Fitting an antibody to a glutaredoxin domain

The site on this glutaredoxin domain-containing protein from Bacillota posed a mixed chemical problem. Its methionines, valines and aromatic rings offered nonpolar surface, but they lay among polar and charged groups, which are costly to bury without a partner.

Target sequence: MEKKVVVYSSESCMYCKQAKEFLKENNIPYVEKNVSTDMEARKELMAKGHMGVPVIYVDDVEMVGFDKPKLKELLGL

Starting antibody Fv: VH: QVQLQQSGAELVKPGASVKISCKASGVTVTSYLMNWVKQRPGKGLEWIGQIDLEDGDTNYNGKFKGKATLTADKSSSTAYMQLSSLSSEDSAVYFCARDLGPARTNPMAYWGQGTSVTVSS VL: DIQMTQTTSSLSASLGDRVTISCRASQDVFFFLNWYQQKPDGTVKLLIYYTSKLQSGVPSRFSGSGSGTDYSLTISNLEQEDIATYFCQQTLYDPFTFGGGTKLEIK

Predicted structure:
Amino acid sequence: MEKKVVVYSSESCMYCKQAKEFLKENNIPYVEKNVSTDMEARKELMAKGHMGVPVIYVDDVEMVGFDKPKLKELLGL
Amino acid sequence: QVQLQQSGAELVKPGASVKISCKASGVTVTSYLMNWVKQRPGKGLEWIGQIDLEDGDTNYNGKFKGKATLTADKSSSTAYMQLSSLSSEDSAVYFCARDLGPARTNPMAYWGQGTSVTVSS
Amino acid sequence: DIQMTQTTSSLSASLGDRVTISCRASQDVFFFLNWYQQKPDGTVKLLIYYTSKLQSGVPSRFSGSGSGTDYSLTISNLEQEDIATYFCQQTLYDPFTFGGGTKLEIK
Repeated sequence: MEKKVVVYSSESCMYCKQAKEFLKENNIPYVEKNVSTDMEARKELMAKGHMGVPVIYVDDVEMVGFDKPKLKELLGL
Repeated sequence: QVQLQQSGAELVKPGASVKISCKASGVTVTSYLMNWVKQRPGKGLEWIGQIDLEDGDTNYNGKFKGKATLTADKSSSTAYMQLSSLSSEDSAVYFCARDLGPARTNPMAYWGQGTSVTVSS
Repeated sequence: DIQMTQTTSSLSASLGDRVTISCRASQDVFFFLNWYQQKPDGTVKLLIYYTSKLQSGVPSRFSGSGSGTDYSLTISNLEQEDIATYFCQQTLYDPFTFGGGTKLEIK
């Protein structure tokens, strides 16, 4: 359980909230990058070619949206 | 094909409450967000809030806290909005609009036909 | 609240024309900008989401662009069925907010 998890989120995103709740319930540490308040998060997301949230990384694997079955698989849950 | 069917027009007196329904059919996705939108002539569109059909979790526009209450019945794929303490400012067309679920990012992809609420003495 | 401004409230154009409808946000909405069409009978549908992504089933003559505070919807080769009111919406900040609408009429 040493995977690095990053969640790109926004102020008005219920699916982002649900993704973070899922990670907390399963004791998975993660870094949140909130594009509503963080200019560097905005630049990072734009550089990656994404225009929406959530975008979730498990190590180098990218997930657009909160696909719970896929996230479970990536985390070995 | 996703379809949203809203309950019929309401003619109500000031001070009463009304409950509007929005039933989804065509695709059985149990985890999605249902949004509610108010449209008054000349006042444009106002977002009221949203509810997750799966667990009933809600997020409200602060202007509508205390006015609108969002609920859902997962088993019938139906969302509800109750408007309380009705006044003439609540006379409007109310829309429900849903997304495609948490694995997709389309906001408010499908809209109901609208429900007219008229508040008159 | 983020104010969304559509300065053109009404617009007339001819069939076949290229039409551009503008939308300005009171602050940067970082591509979290959607476009909706409301027909005269009151029905509403999503056209464009996240600035430029075309919703399934929407004709390719509709396109969106913009960044920061300035966004636009373009309709190429205008058709009779495009008579409608067009609304922009931002979804980056709570609460979601809409523009005032631009009513499109065909000469």

Every structure and effect described here came from computational prediction, and none was measured. H: and L: mark the antibody's heavy and light chains, target residues have no prefix, and numbering is sequential along each chain.

1. With asparagine in place of H:Gly101, the candidate was predicted to bind much less strongly than the start. This CDR-H3 glycine had only grazed Tyr15, and asparagine found no stable partner. Neighboring H:Pro102 lost its packing and backbone hydrogen bond with Phe66, suggesting that glycine permitted a useful loop shape. The start remained the working design.

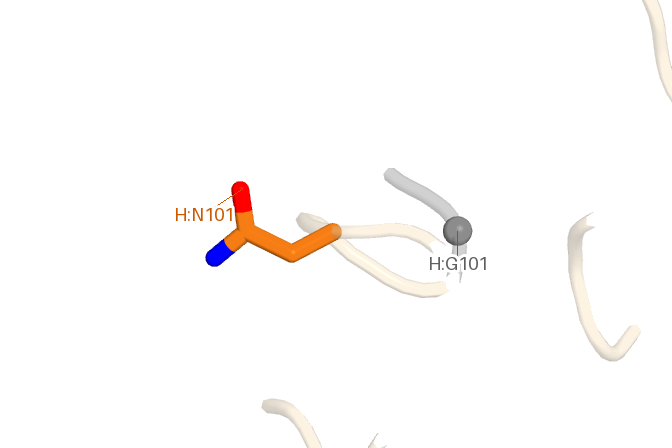
Asparagine (orange) in place of H:Gly101 (gray), with the old binder overlaid on the new pose and no target residue (otherwise blue) near enough to draw. These views use one predicted model apiece and draw its polar contacts as dashes; the description keeps to bonds found in a majority of the models.

2. Phenylalanine in place of H:Leu33, aspartate in place of H:Gly101, leucine in place of L:Phe31 and arginine in place of L:Ser52 were together modelled as strongly affinity-reducing, and were discarded. H:Leu33 had rested against Met14 and Tyr15, and L:Phe31 against Met46 and Met51. The candidate could not be placed reliably, so its contacts offered no explanation.

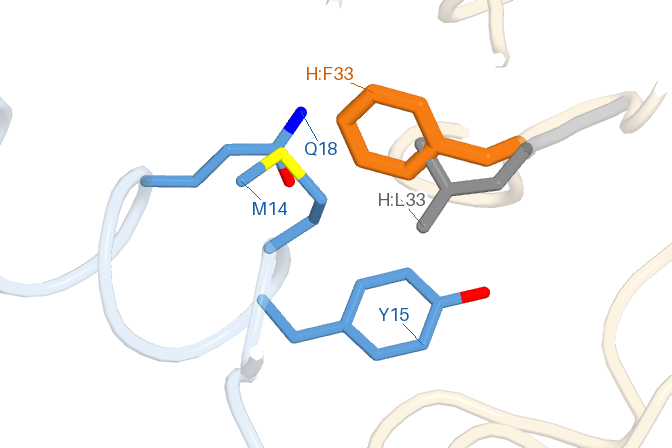
Phenylalanine in place of H:Leu33, with Met14, Tyr15 and Gln18.

3. Leucine in place of H:Asp52 and proline in place of H:Thr105 boosted predicted affinity. In CDR-H2, leucine traded a hydrogen bond to Gln18 for packing against it. In CDR-H3, proline settled onto Val64 and Gly65, which threonine had only skimmed. Either nonpolar contact may have helped, and both replacements entered the working design.

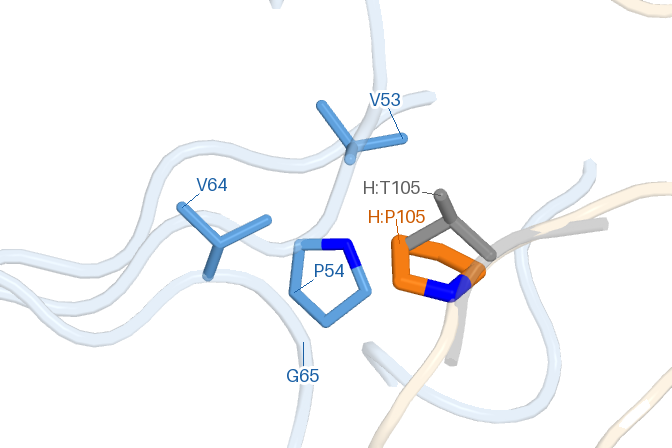
Proline in place of H:Thr105, with Val53, Pro54, Val64 and Gly65.

4. Methionine in place of H:Pro102 had a strongly unfavorable computed effect on binding. Proline had lain against Tyr15 and Phe66 and shared a backbone hydrogen bond with the latter, whereas methionine merely brushed Tyr15. The rigid ring probably held the loop against these aromatics, and it was retained.

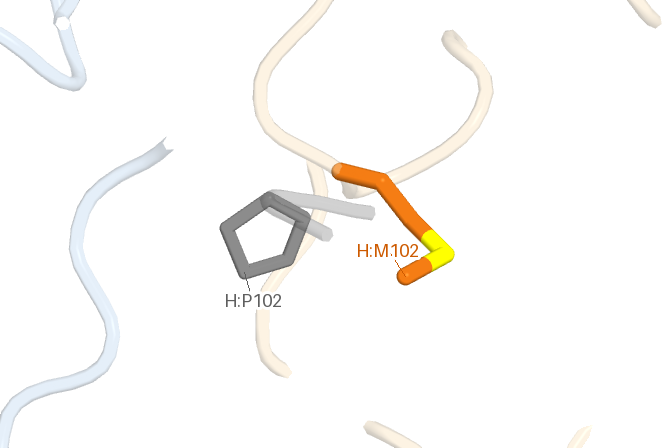
Methionine in place of H:Pro102, with the old binder overlaid on the new pose and no target residue in range.

5. The candidate with alanine in place of H:Pro105 and leucine in place of L:Phe30 was dropped, being predicted to bind far worse. Leucine kept phenylalanine's partners, Val35, Arg42 and Met46. Alanine left Val64 and Gly65 for a backbone hydrogen bond with Met51, while H:Pro102 lost Phe66. A rearranged CDR-H3 was a plausible cause, though neither replacement was tested alone.

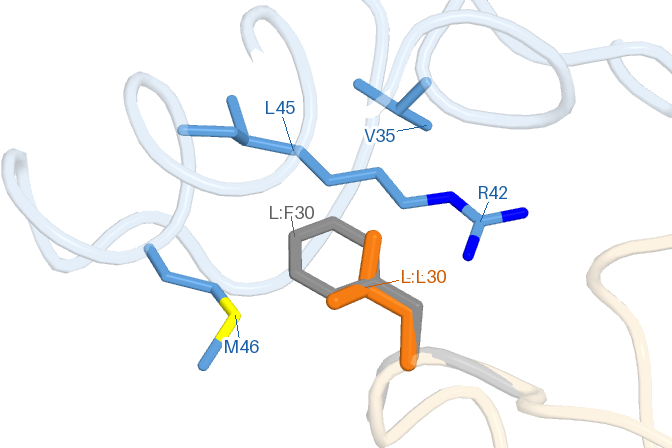
Leucine in place of L:Phe30, with Val35, Arg42, Leu45 and Met46.

6. Tyrosine in place of H:Asp99 seemed to diminish modelled affinity sharply, and was rejected. The CDR-H3 aspartate had both packed against Tyr15 and hydrogen-bonded to it. A bulky ring may not have fitted where a short carboxylate did, but the new complex was too uncertain to tell.

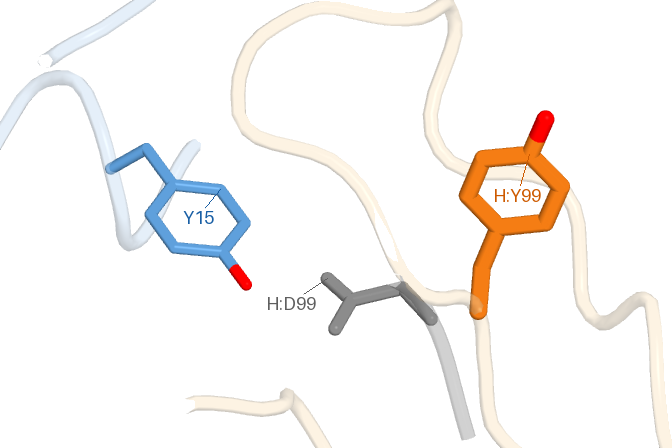
Tyrosine in place of H:Asp99, with Tyr15.

7. With asparagine in place of H:Asp55, proline in place of L:Phe31, alanine in place of L:Thr51 and tryptophan in place of L:Phe96, the candidate was expected to bind more strongly. Asparagine gained a hydrogen bond to Gln18 and tryptophan one to Ser12, each offering a donor that the old side chain lacked. Proline kept contact with Met46 and Met51, and alanine, like threonine, had no lasting partner. The new bonds may have outweighed a lost salt bridge between H:Asp57 and Lys17. All four replacements were carried forward.

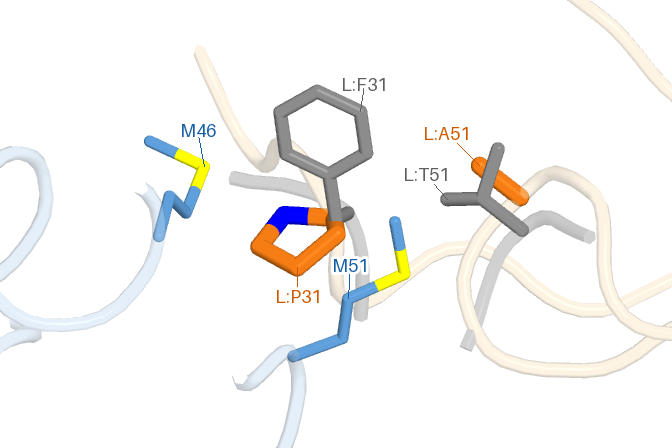
Proline in place of L:Phe31 and alanine in place of L:Thr51, with Met46 and Met51.

8. Phenylalanine in place of H:Leu33 and tryptophan in place of H:Asp99 were computed to be strongly affinity-reducing. Phenylalanine still covered Met14 and Tyr15, but the backbone hydrogen bond to Tyr15 disappeared, and tryptophan kept none of aspartate's contacts. Depriving Tyr15 of polar partners was a likely cost, and the working design stood.

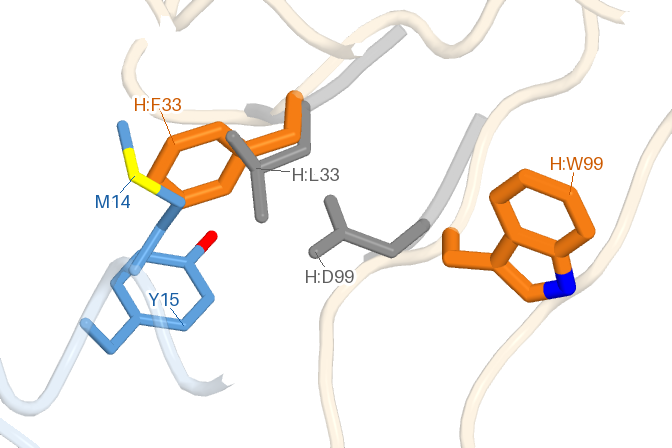
Phenylalanine in place of H:Leu33 and tryptophan in place of H:Asp99, with Met14 and Tyr15.

9. Isoleucine in place of H:Leu52, leucine in place of H:Asn55, lysine in place of L:Asp28 and glutamine in place of L:Tyr93 severely compromised predicted affinity. Isoleucine added contact with Met14, but leucine could not reproduce the hydrogen bond to Gln18, and glutamine lost tyrosine's hold on Ser36. Lysine removed a salt bridge to Arg42 and brought a like charge near it. The losses may have compounded, and nothing was kept.

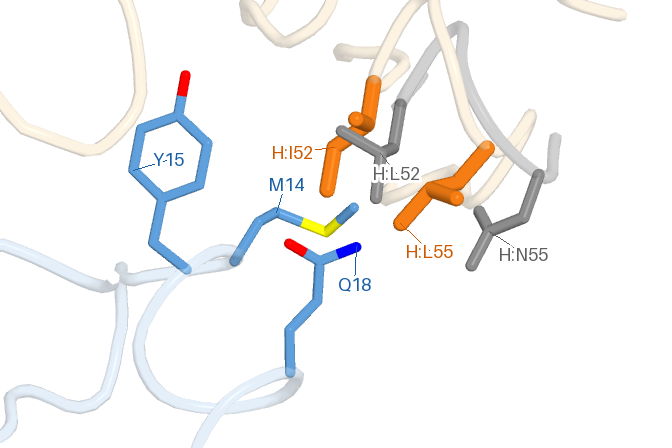
Isoleucine in place of H:Leu52 and leucine in place of H:Asn55, with Met14, Tyr15 and Gln18.

10. Leucine in place of H:Arg104 had a favorable predicted effect on binding. Arginine had made no persistent contact, whereas leucine nestled against Gly52, Val53, Val64 and Gly65, and nearby H:Asn106 reached Tyr15. This patch of valines and glycines presumably suited a compact hydrocarbon better than a long, charged side chain. The replacement joined the working design.

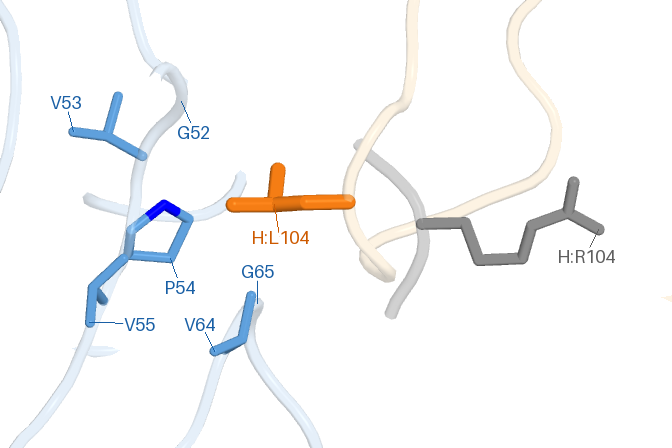
Leucine in place of H:Arg104, with Gly52, Val53, Pro54, Val55, Val64 and Gly65.

11. The candidate with phenylalanine in place of H:Leu33 and histidine in place of L:Phe30 was set aside, as its modelled binding was worse. Phenylalanine preserved leucine's contacts, but H:Leu52 and H:Asn55 both lost Gln18, perhaps displaced by the larger ring. In CDR-L1, the more polar histidine kept Arg42 and Met46 but gave up Met51.

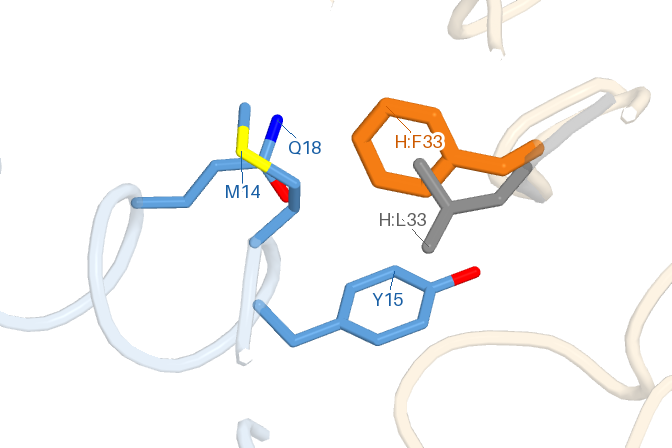
Phenylalanine in place of H:Leu33, with Met14, Tyr15 and Gln18.

12. Glutamate in place of H:Tyr32 appeared to diminish computed affinity, and was not adopted. Both residues made only glancing contact with Tyr15, so the effect was probably indirect. Adjacent H:Leu33 lost its backbone hydrogen bond to Tyr15, H:Asn59 its bond to Ser12, and H:Pro102 its contact with Phe66.

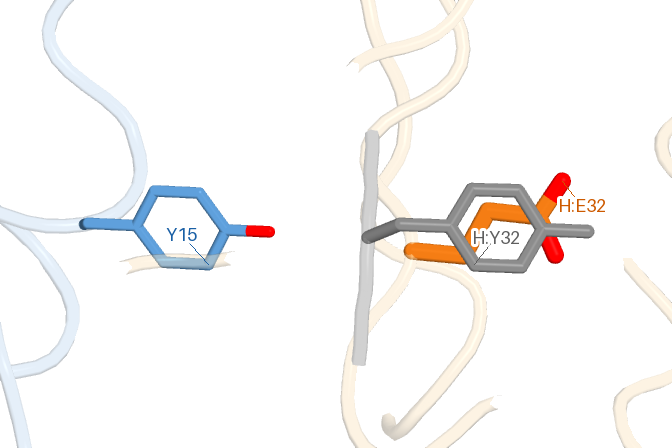
Glutamate in place of H:Tyr32, with Tyr15.

13. With tryptophan in place of H:Pro102, methionine in place of H:Asn106, glutamine in place of L:Val29 and tyrosine in place of L:Phe32, the candidate was predicted to bind less strongly. Tryptophan added Gly65 and Asp67 to proline's partners, methionine lost Tyr15, and glutamine stayed peripheral. Tyrosine shifted from Gly52 and Val53 toward Arg42 and Met51, while H:Leu104 lost Gly52, Val53 and Val64. Uncovering that patch may have outweighed the gains, and the working design was unchanged.

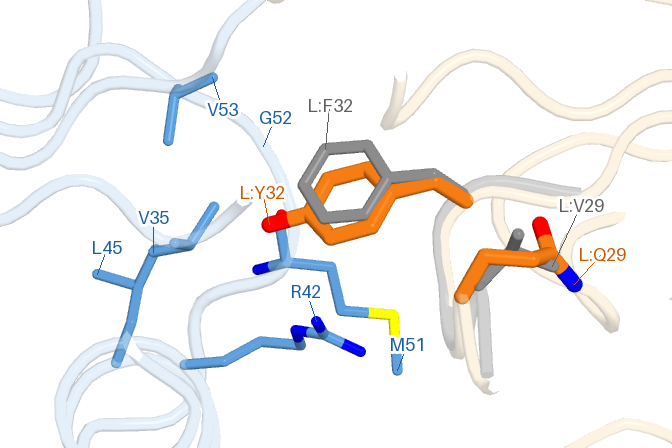
Tyrosine in place of L:Phe32 and glutamine in place of L:Val29, with Val35, Arg42, Met51, Gly52 and Val53.

14. Tyrosine in place of H:Thr58, prolines in place of L:Leu92 and L:Tyr93, and valine in place of L:Trp96 were modelled as strongly affinity-reducing, and were discarded. The heavy-chain position stayed marginal, but all three CDR-L3 positions disengaged, giving up hydrogen bonds to Ser12, Ser36 and Arg42. Proline lacks a backbone NH and valine a side-chain donor, which may explain the release.

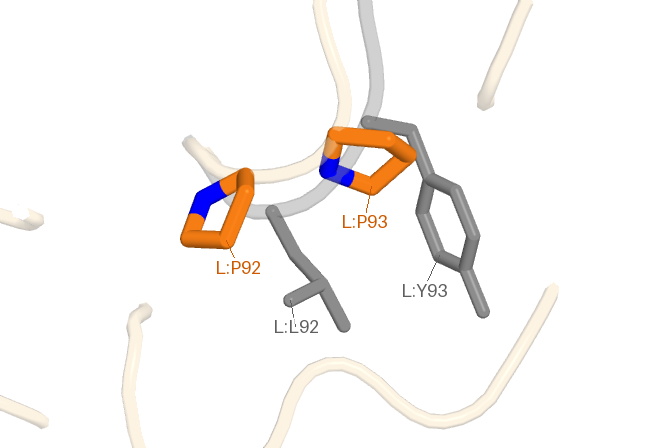
Prolines in place of L:Leu92 and L:Tyr93, with the old binder overlaid on the new pose and no target residue in range.

15. Phenylalanines in place of H:Tyr32, H:Leu104 and L:Tyr93, with glutamate in place of H:Asp57, compromised expected affinity. H:Phe32 and H:Glu57 behaved like their predecessors, the acid still lying near Glu21. H:Phe104 lost leucine's whole patch, suggesting that shape mattered there as well as hydrophobicity. Lacking a hydroxyl, L:Phe93 lost the hydrogen bonds to Ser36 and Arg42, though its backbone bonded to Ser12. None was retained.

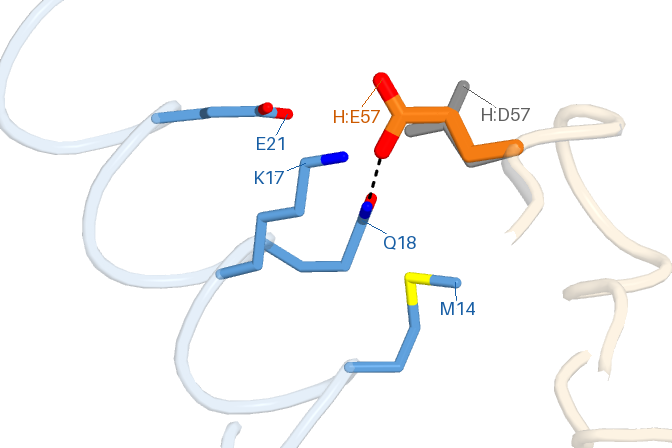
Glutamate in place of H:Asp57, with Met14, Lys17, Gln18 and Glu21.

16. Tyrosine in place of H:Leu33 and lysine in place of L:Tyr93 had a strongly unfavorable predicted effect, and were rejected. The new tyrosine bonded to Gln18 but lost the backbone bond to Tyr15, while H:Leu52 and H:Asn55 parted from Gln18. Lysine kept neither hydrogen bond to Ser36 or Arg42. Either replacement could have been responsible.

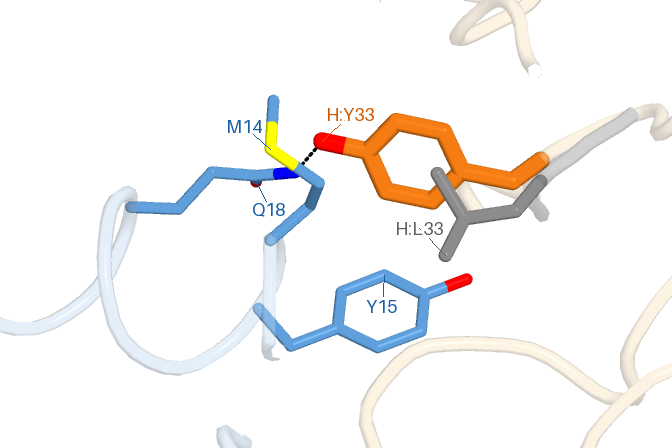
Tyrosine in place of H:Leu33, with Met14, Tyr15 and Gln18.

The best design was candidate 10, predicted to bind far better than the start, with a confidently modelled interface. Its replacements were H:Leu52, H:Asn55, H:Leu104, H:Pro105, L:Pro31, L:Ala51 and L:Trp96.

Final design: VH: QVQLQQSGAELVKPGASVKISCKASGVTVTSYLMNWVKQRPGKGLEWIGQILLENGDTNYNGKFKGKATLTADKSSSTAYMQLSSLSSEDSAVYFCARDLGPALPNPMAYWGQGTSVTVSS VL: DIQMTQTTSSLSASLGDRVTISCRASQDVFPFLNWYQQKPDGTVKLLIYYASKLQSGVPSRFSGSGSGTDYSLTISNLEQEDIATYFCQQTLYDPWTFGGGTKLEIK

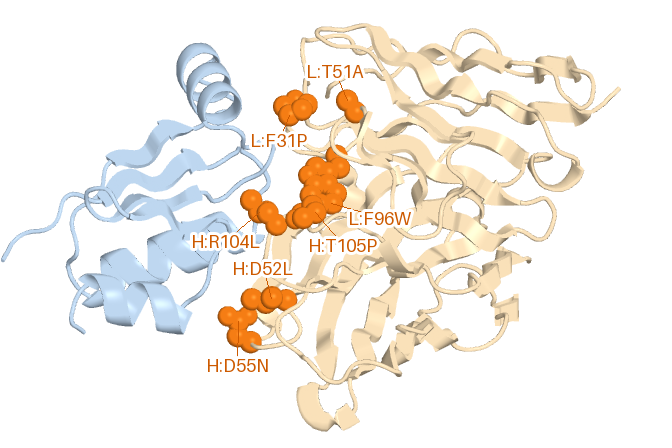
The final complex, with the target pale blue, the binder pale orange and side chains changed from the start as orange spheres.

The predictions favored compact nonpolar side chains in CDR-H3. Single replacements supported H:Leu104 on the patch around Val53 and Val64, and H:Pro102 against Tyr15 and Phe66. They also supported keeping H:Asp99 as a short polar partner for Tyr15, along with H:Gly101 and H:Tyr32, which made little contact themselves.

Grouped replacements gave less certain support to H:Pro105, to H:Leu33 against Met14 and Tyr15, and to H:Leu52 and H:Asn55 at Gln18. In the light chain, the favored design covered Met46 and Met51 with nonpolar rings, paired L:Asp28 with Arg42, and hydrogen-bonded to Ser36 and Ser12 through L:Tyr93 and L:Trp96. Predicted binding fell whenever a candidate put an aromatic in place of H:Leu33, H:Asp99 or H:Leu104, removed a CDR-H3 proline, or replaced L:Tyr93.